# A nanobody against a STAS-like domain protein

The starting design is a 118-residue nanobody (VHH) whose three CDR loops rest on a mostly helical face of its target, a STAS-like domain-containing protein from Nitrobacteraceae. All structures and binding outcomes here are computed, not measured.

Target: MVMEMRERIVVARTSGRADTAEQGSRLYDALCNALARRDVIVELDFQSITTATSSFANLAFVQLLTRWPLAELKHRLRVVNSTRQINEMIKSRLEREGNSGKAVA

Starting binder: QVQLVEYGGGSVQAGGYLRLSCVASGSIFVVLRMGWYRQAPGKERELVASIRISGKTNYADSVKGRFTISRDNAKNTVYLQMNSLKPEDTAVYYCAAYVFGDGETTYWGQGTQVTVSS

Computed backbone of the complex, before any changes:
């Protein structure tokens, strides 16, 4: 019997805010730790956070593309207690870098 | 701040091979794309090969089938395997990285000479 495991990360407790590349890097480390367990669905709780910068989104989420393909991240990451701005920032950054695009010289 | 250091240049005979590597180092950054450019005397710098964070590659037509770009994300390192080298591949090869940290910046290495003699 295979059970779907969930691990909850409260973003404010992990990174403080969602404003800087350094805060994003701290969340990235926690996400890598959780995602290393293949069967884990990671629930990202953005309680108390209403906005995220592109610096935060790139370091926390886009960097995950070095280790996991976009399709897997879409399956294994669940954002909760979030805002439209945060959802759109994460989605747009991941899709911009994860789907395709030409090399920019 | 990010630094790029190239390794592996040198001289070979036509038909030979070389492997270049480029290591990106620094504080808090993500490399969105890395690549190799080359510049022969009297010519403009041209893209040779690039690889995106997603793993998608792009090659100049003149090197397709002979050169292979790859990256080791754990080491922030990009490699260029150059096979079936021709005299026209002679150039200074530059590593470039499109990096995001507190903003978007392209960093360049200092270049490494590749010389292919007939």
């Amino acid at each position: 019997m295979v059970m779907e495991m969930r691990e909850r990360i409260v973003v404010a407790r992990t990174s403080g805010r969602a404003d800087t590349a350094e805060q994003g890097s701290r969340l990235y480390d926690a996400l890598c730790n959780a995602l290393a367990r293949r069967d884990v669905i990671v629930e990202l709780d953005f309680q108390s956070i209403t906005t995220a910068t592109s610096s935060f989104a790139n370091l926390a989420f886009v960097q995950l593309l070095t280790r996991w393909p976009l399709a897997e991240l879409k399956h294994r990451l669940r954002v909760v207690n979030s805002t439209r701005q945060i959802n759109e920032m994460i989605k747009s950054r991941l899709e911009r870098e994860g789907n395709s695009g030409k090399a920019v010289a | 701040q990010v630094q790029l250091v190239e390794y592996g240049g040198g001289s070979v005979q036509a038909g030979g091979y070389l492997r270049l590597s480029c290591v990106a180092s620094g504080s808090i950054f993500v490399v969105l794309r890395m690549g190799w450019y080359r510049q022969a005397p009297g010519k403009e710098r041209e893209l040779v090969a690039s690889i995106r964070i997603s793993g998608k590659t792009n090659y100049a037509d003149s090197v397709k089938g002979r050169f292979t770009i790859s990256r080791d994300n754990a080491k922030n390192t990009v490699y260029l395997q150059m096979n079936s080298l021709k005299p026209e591949d002679t150039a200074v090869y530059y590593c470039a990285a499109y990096v995001f940290g507190d903003g978007e910046t392209t960093y360049w290495g200092q270049g490494t000479q590749v010389t292919v003699s007939s």

Numbering is sequential along each chain, not by an antibody scheme. In CDR1, Ile28 and Val30 lie against target Leu59, and Leu32 meets target Glu97. In CDR2, Ile53 rests on target Val62, Leu65 and Thr66, while framework Asn73 hydrogen-bonds to that threonine's backbone. In CDR3, Phe100 covers target Ser54, Ser55 and Asn58.

Each round mutates the best binder so far, called the reference.

## Round 1

Arginine 52 goes to serine and aspartate 102 to phenylalanine. The arginine grazes target Glu97, Ala103 and Val104, and the aspartate grazes target Ala21 and Ser55. The variant is predicted to roughly match the reference, which stays.

Binder Ser52 hydrogen-bonds to the backbone of target Ser100, and binder Arg33 gains a salt bridge to target Glu97. The phenylalanine finds no steady partner. Packing lost elsewhere may offset the gains.

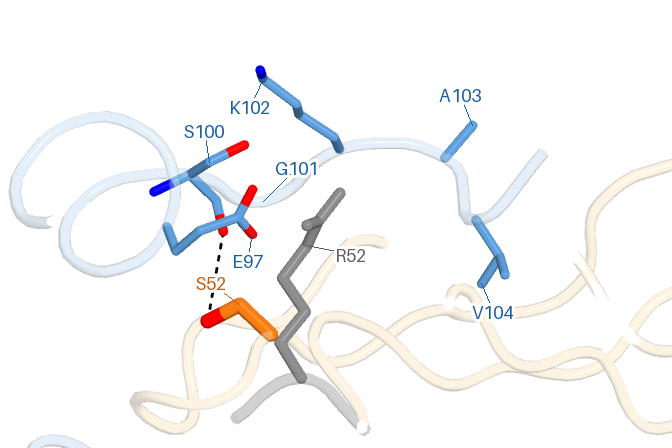
Arginine 52 to serine near target Glu97 and Ser100, with the old side chain gray, the new one orange and target residues blue. In every panel, a dashed line is a polar contact in that particular model; the discussion ignores those that don't recur across predictions.

## Round 2

Isoleucine 28 goes to leucine and tyrosine 98 to arginine. The isoleucine touches target Ala21, Glu22 and Leu59; the tyrosine has no lasting contact. Predicted binding is improved, and both mutations enter the reference.

Leu28 keeps only target Glu22, and binder Arg98 has no steady partner, but binder Glu104 gains a salt bridge to target Arg96. That indirect change may explain the gain, though neither mutation can be credited alone.

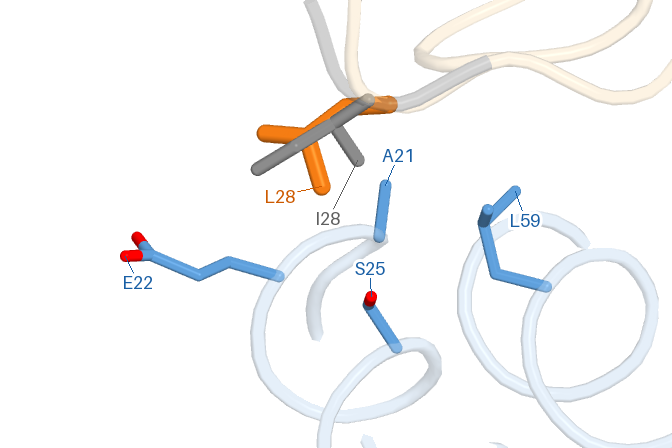
Isoleucine 28 to leucine beside target Ala21, Glu22 and Leu59.

## Round 3

Isoleucine 53 goes to serine and aspartate 102 to leucine. The isoleucine sits against target Val62, Leu65, Thr66 and Glu97; the aspartate skims target Ser55. Relative to the reference, modelled binding deteriorates sharply, and the pair is dropped.

The variant cannot be placed reliably on the target. Serine is plausibly too small and polar to cover the hydrophobic patch under Ile53.

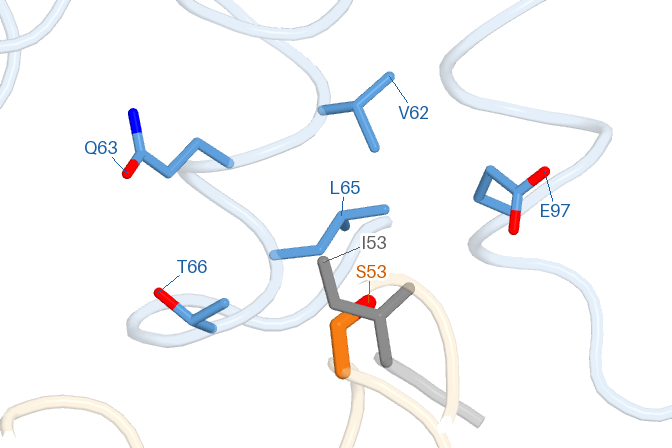
Isoleucine 53 to serine with target Val62, Leu65 and Thr66.

## Round 4

Isoleucine 53, on that same patch, goes to phenylalanine, and serine 54, against target Gly98, to lysine. The predicted consequence is greatly weakened binding, so the reference stands.

No dependable pose emerges. Phenylalanine is hydrophobic, but its rigid ring may not fit, and the long lysine could also crowd the target helix.

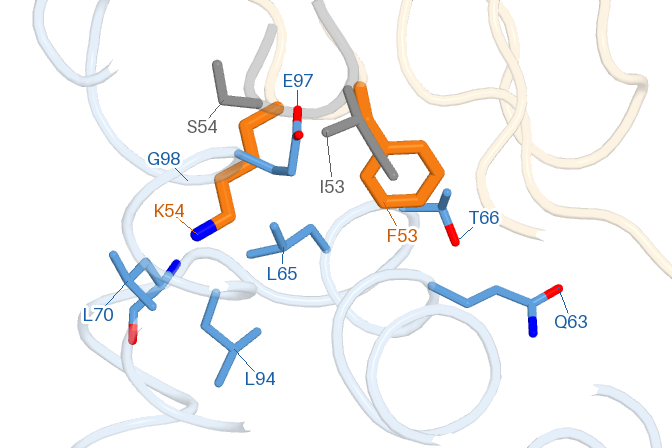
Isoleucine 53 to phenylalanine and serine 54 to lysine, laid onto the reference pose near target Leu65, Thr66 and Gly98.

## Round 5

Leucine 32 goes to histidine and isoleucine 53 to arginine. Both old residues touch target Glu97, and the isoleucine also covers the hydrophobic patch. So mutated, the binder is expected to bind far less strongly, and it is set aside.

Its placement is again uncertain. A likely cause is the cost of burying a long, charged arginine against nonpolar side chains.

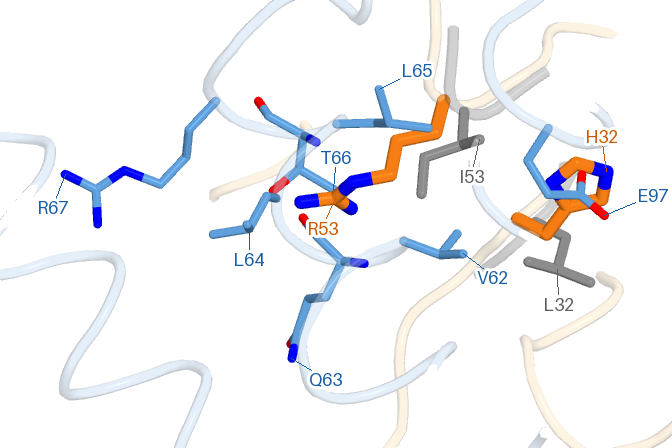
Isoleucine 53 to arginine and leucine 32 to histidine, laid onto the reference pose near target Val62, Leu65 and Glu97.

## Round 6

Valine 30 goes to isoleucine and phenylalanine 100 to leucine. The valine touches target Leu59 and Gln63; the ring spans target Ser54, Ser55 and Asn58. The modelled complex is destabilized, and neither mutation is kept.

Ile30 adds target Asn58, but binder Leu100 loses both serines, and binder Ser54 leaves target Gly98. Leucine probably cannot cover this surface as a flat ring does.

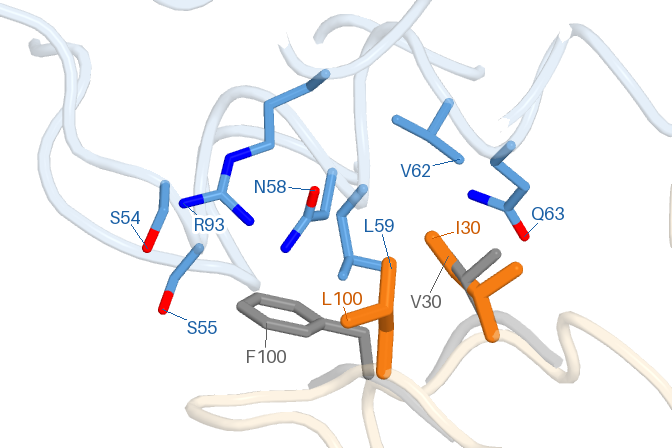
Valine 30 to isoleucine and phenylalanine 100 to leucine near target Ser55, Asn58 and Leu59.

## Round 7

Leucine 32, against target Glu97, goes to isoleucine, and glycine 101, whose backbone hydrogen-bonds to target Ser55, to arginine. The variant is predicted to bind about as well as the reference, which is retained.

Both contacts survive, although binder Phe100 slips off target Ser55 and binder Glu104 nears the like-charged target Glu97. The tolerance seems reasonable: isoleucine resembles leucine, and a backbone bond needs no particular side chain.

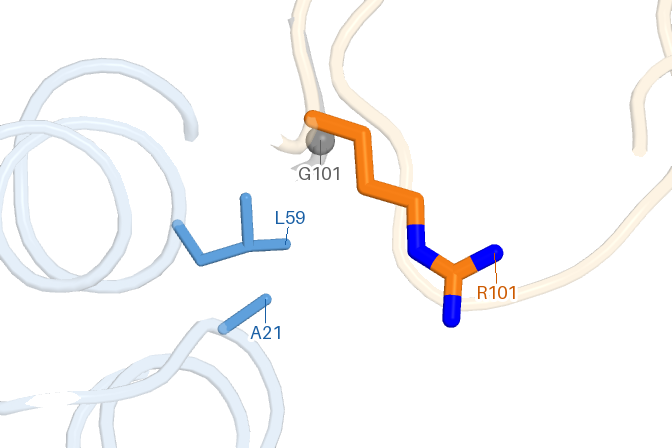
Glycine 101 to arginine with target Ala21 and Leu59.

## Round 8

Leucine 32 goes to aspartate and glycine 101 to serine, starting from the same contacts with target Glu97 and Ser55. In predicted binding, this variant is impaired, and it is discarded.

The serine keeps the backbone bond, but binder Asp32 puts a negative charge beside target Glu97, and binder Ser54 and Phe100 lose packing. Charge repulsion is the likeliest explanation.

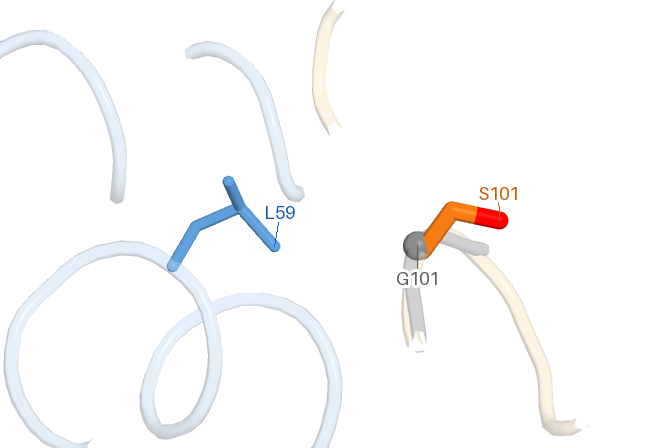
Glycine 101 to serine with target Leu59.

## Round 9

Leucine 32, on target Glu97, goes to histidine, and phenylalanine 100, on target Ser54, Ser55 and Asn58, to asparagine. Computed binding deteriorates relative to the reference, which stays.

Binder His32 hydrogen-bonds to target Glu97 and reaches target Asn58 and Val62, while binder Asn100 holds only target Asn58. Losing the ring appears to cost more than the histidine's contacts return.

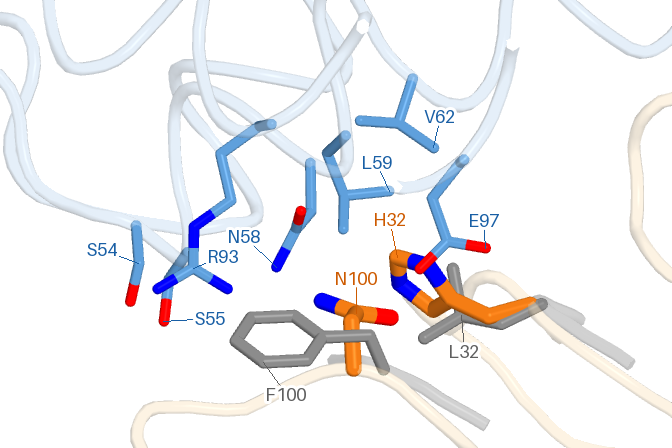
Phenylalanine 100 to asparagine and leucine 32 to histidine near target Ser55, Asn58 and Glu97.

## Round 10

Arginine 33, without a steady target partner, goes to alanine, and serine 54, against target Gly98, to asparagine. The predicted consequence is strengthened binding, and both mutations are carried forward.

Ala33 nestles against target Ala103 and Val104, and binder Asn54 hydrogen-bonds to the backbone of target Gly98. Binder Arg52 engages target Gly101 and Ala103, though binder Arg98 nears the like-charged target Arg96. The smaller residue 33 may make room for the target's C-terminal tail, and the asparagine's bond may also help.

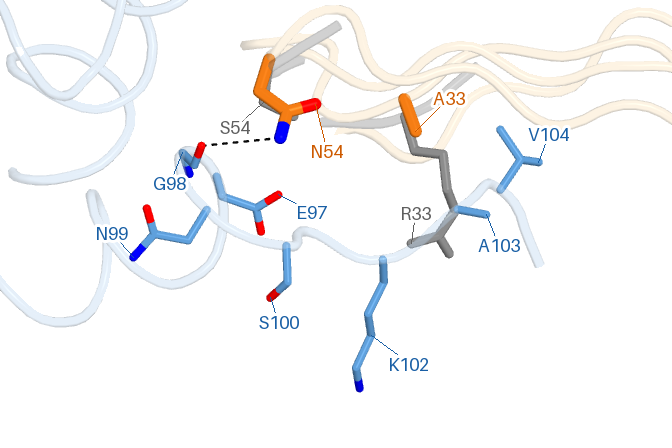
Serine 54 to asparagine and arginine 33 to alanine near target Gly98, Ala103 and Val104.

## Round 11

Alanine 97, which brushes target Val104, goes to serine, and glutamate 104, salt-bridged to target Arg96 though close to target Glu97, to glycine. The modelled complex is strongly destabilized, so the reference holds.

The serine still brushes target Val104, but the glycine makes no lasting contact. The lost salt bridge probably matters most, and glycine may also loosen CDR3.

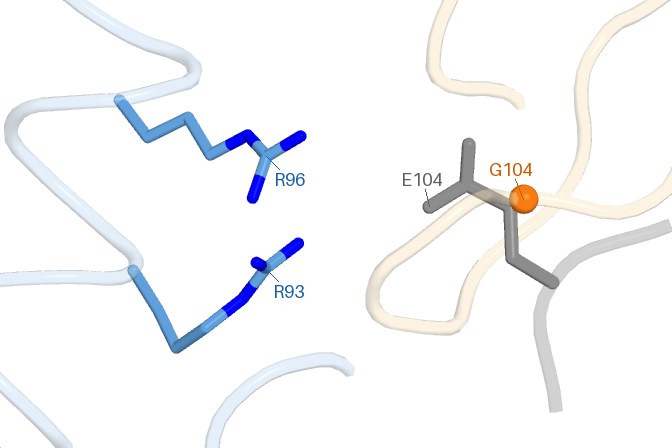
Glutamate 104 to glycine with target Arg93 and Arg96.

## Round 12

Phenylalanine 29 goes to valine and arginine 52 to serine. The ring skims target Leu59 and Gln63; the arginine lies along the tail, hydrogen-bonding to the backbone of target Ser100 and Gly101. The variant is predicted to roughly equal the reference and is not adopted.

Val29 stays peripheral, and binder Ser52 only rests against target Gly101. New tail contacts from binder Ser50, Asn54 and Lys56 may compensate for the lost bonds.

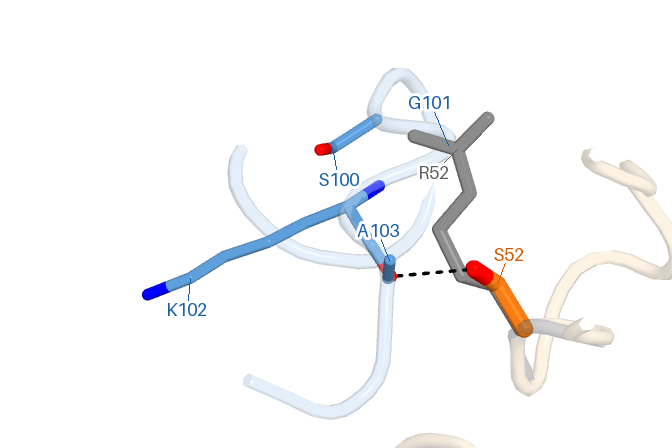
Arginine 52 to serine beside target Ser100, Gly101, Lys102 and Ala103.

## Round 13

Alanine 33, against target Ala103 and Val104, goes to aspartate, and arginine 98 to asparagine. In the current reference, that arginine forms a salt bridge with target Glu97 and hydrogen-bonds to the backbone of target Lys102 and Ala103. Predicted binding is severely impaired, and both mutations are dropped.

Binder Asn98 merely grazes target Val104, and Asp33 sits near target Glu97. Removing a positive partner for that glutamate while adding a negative neighbour probably compounds the loss of tail contacts.

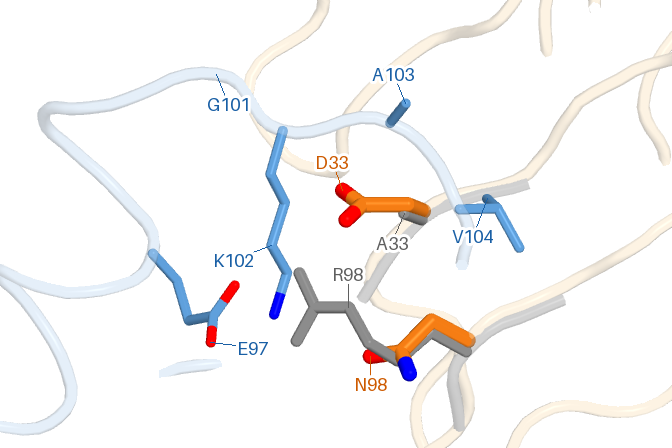
Arginine 98 to asparagine and alanine 33 to aspartate near target Glu97, Lys102 and Ala103.

## Round 14

Leucine 32, on target Glu97, goes to phenylalanine, and phenylalanine 100, on target Ser54, Ser55 and Asn58, to threonine. With these mutations the binder is expected to bind less strongly, and the reference remains.

Phe32 adds target Asn58 and Val62, but binder Thr100 keeps only target Asn58. A ring at position 32 apparently does not replace the one at 100.

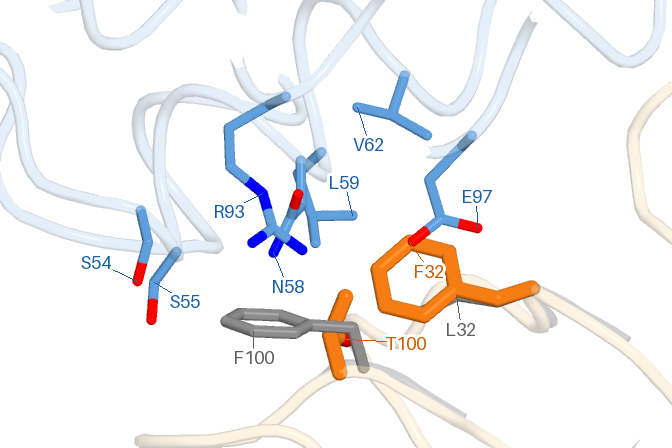
Phenylalanine 100 to threonine and leucine 32 to phenylalanine near target Asn58, Val62 and Glu97.

## Round 15

Leucine 28, now against target Ala21 and Glu22, goes to proline, and alanine 97, which brushes target Val104, to glycine. The modelled complex is destabilized, and the pair is not kept.

Pro28 only skims target Ala21 and Leu59, while the glycine's contact stays faint. Lost packing may be responsible, though both mutations could also alter loop shape.

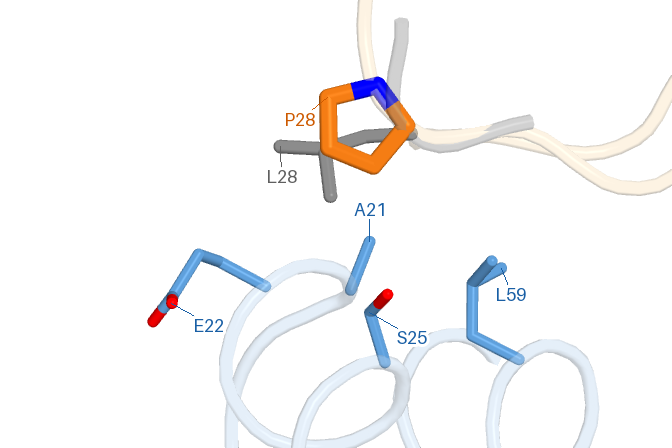
Leucine 28 to proline beside target Ala21, Glu22 and Leu59.

## Round 16

Phenylalanine 29 goes to isoleucine and glycine 101 to alanine. The ring lightly touches target Leu59 and Gln63, and the glycine now only grazes target Ser55. The variant is predicted to outperform the reference and replaces it.

Ile29 remains peripheral, the alanine has no steady contact, and some packing elsewhere is lost. The contacts do not explain the gain.

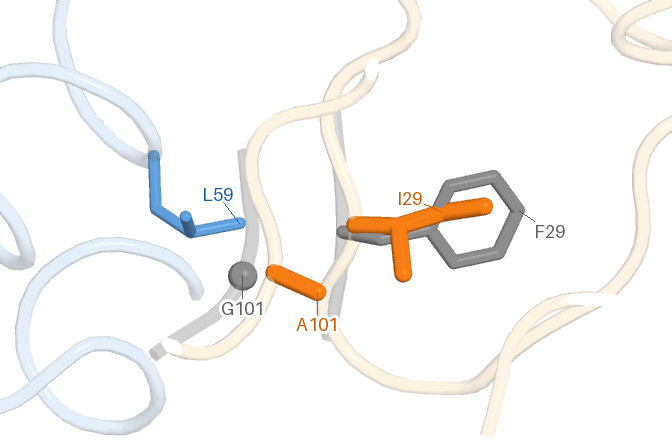
Phenylalanine 29 to isoleucine and glycine 101 to alanine with target Leu59.

## Round 17

Alanine 33, now in light contact with target Ala103 and Val104, goes to threonine, and threonine 105, without a steady partner, to proline. Relative to the reference, computed binding deteriorates greatly, and neither mutation is kept.

Neither new residue holds the target, so contacts explain little. Threonine may crowd the tail, or proline may distort the base of CDR3.

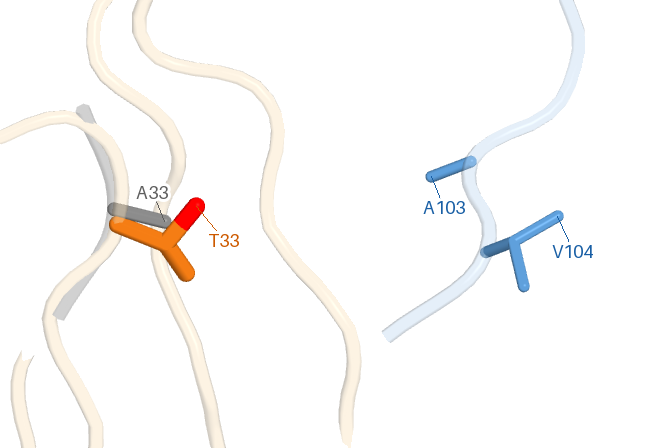
Alanine 33 to threonine with target Ala103 and Val104.

## The resulting design

The best design is the round 16 variant, which combines the mutations of rounds 2, 10 and 16: Leu28, Ile29, Ala33, Asn54, Arg98 and Ala101. It is predicted to bind far better than the start, with a confidently modelled interface.

Final binder: QVQLVEYGGGSVQAGGYLRLSCVASGSLIVVLAMGWYRQAPGKERELVASIRINGKTNYADSVKGRFTISRDNAKNTVYLQMNSLKPEDTAVYYCAARVFADGETTYWGQGTQVTVSS

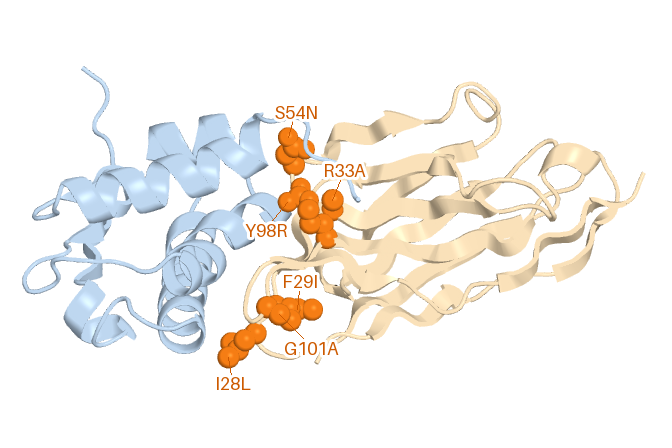
The whole final complex, with the target pale blue, the binder pale orange and side chains that differ from the start as orange spheres.

## What this target wants

Mutations come in pairs throughout, so preferences at single positions are inferences. On the target's helices, the predictions favor a branched aliphatic side chain at binder position 53, covering target Val62, Leu65 and Thr66, and an aromatic ring at binder position 100, over target Ser55 and Asn58. Aliphatic residues at binder positions 28, 30 and 32 complete this face.

The predictions also favor complementary charges, with binder Glu104 facing target Arg96 and binder Arg98 facing target Glu97. Toward the tail, they favor a small alanine at binder position 33 and hydrogen bonds to the target backbone from binder Tyr37, Asn54 and Arg98. Binder positions 29, 52 and 101 appear more permissive.

The predictions argue against serine, phenylalanine or arginine at binder position 53, smaller non-aromatic residues at 100, and removing either salt bridge. They also disfavor aspartate at 32 or 33, beside target Glu97, and suggest caution with proline at 28 or 105.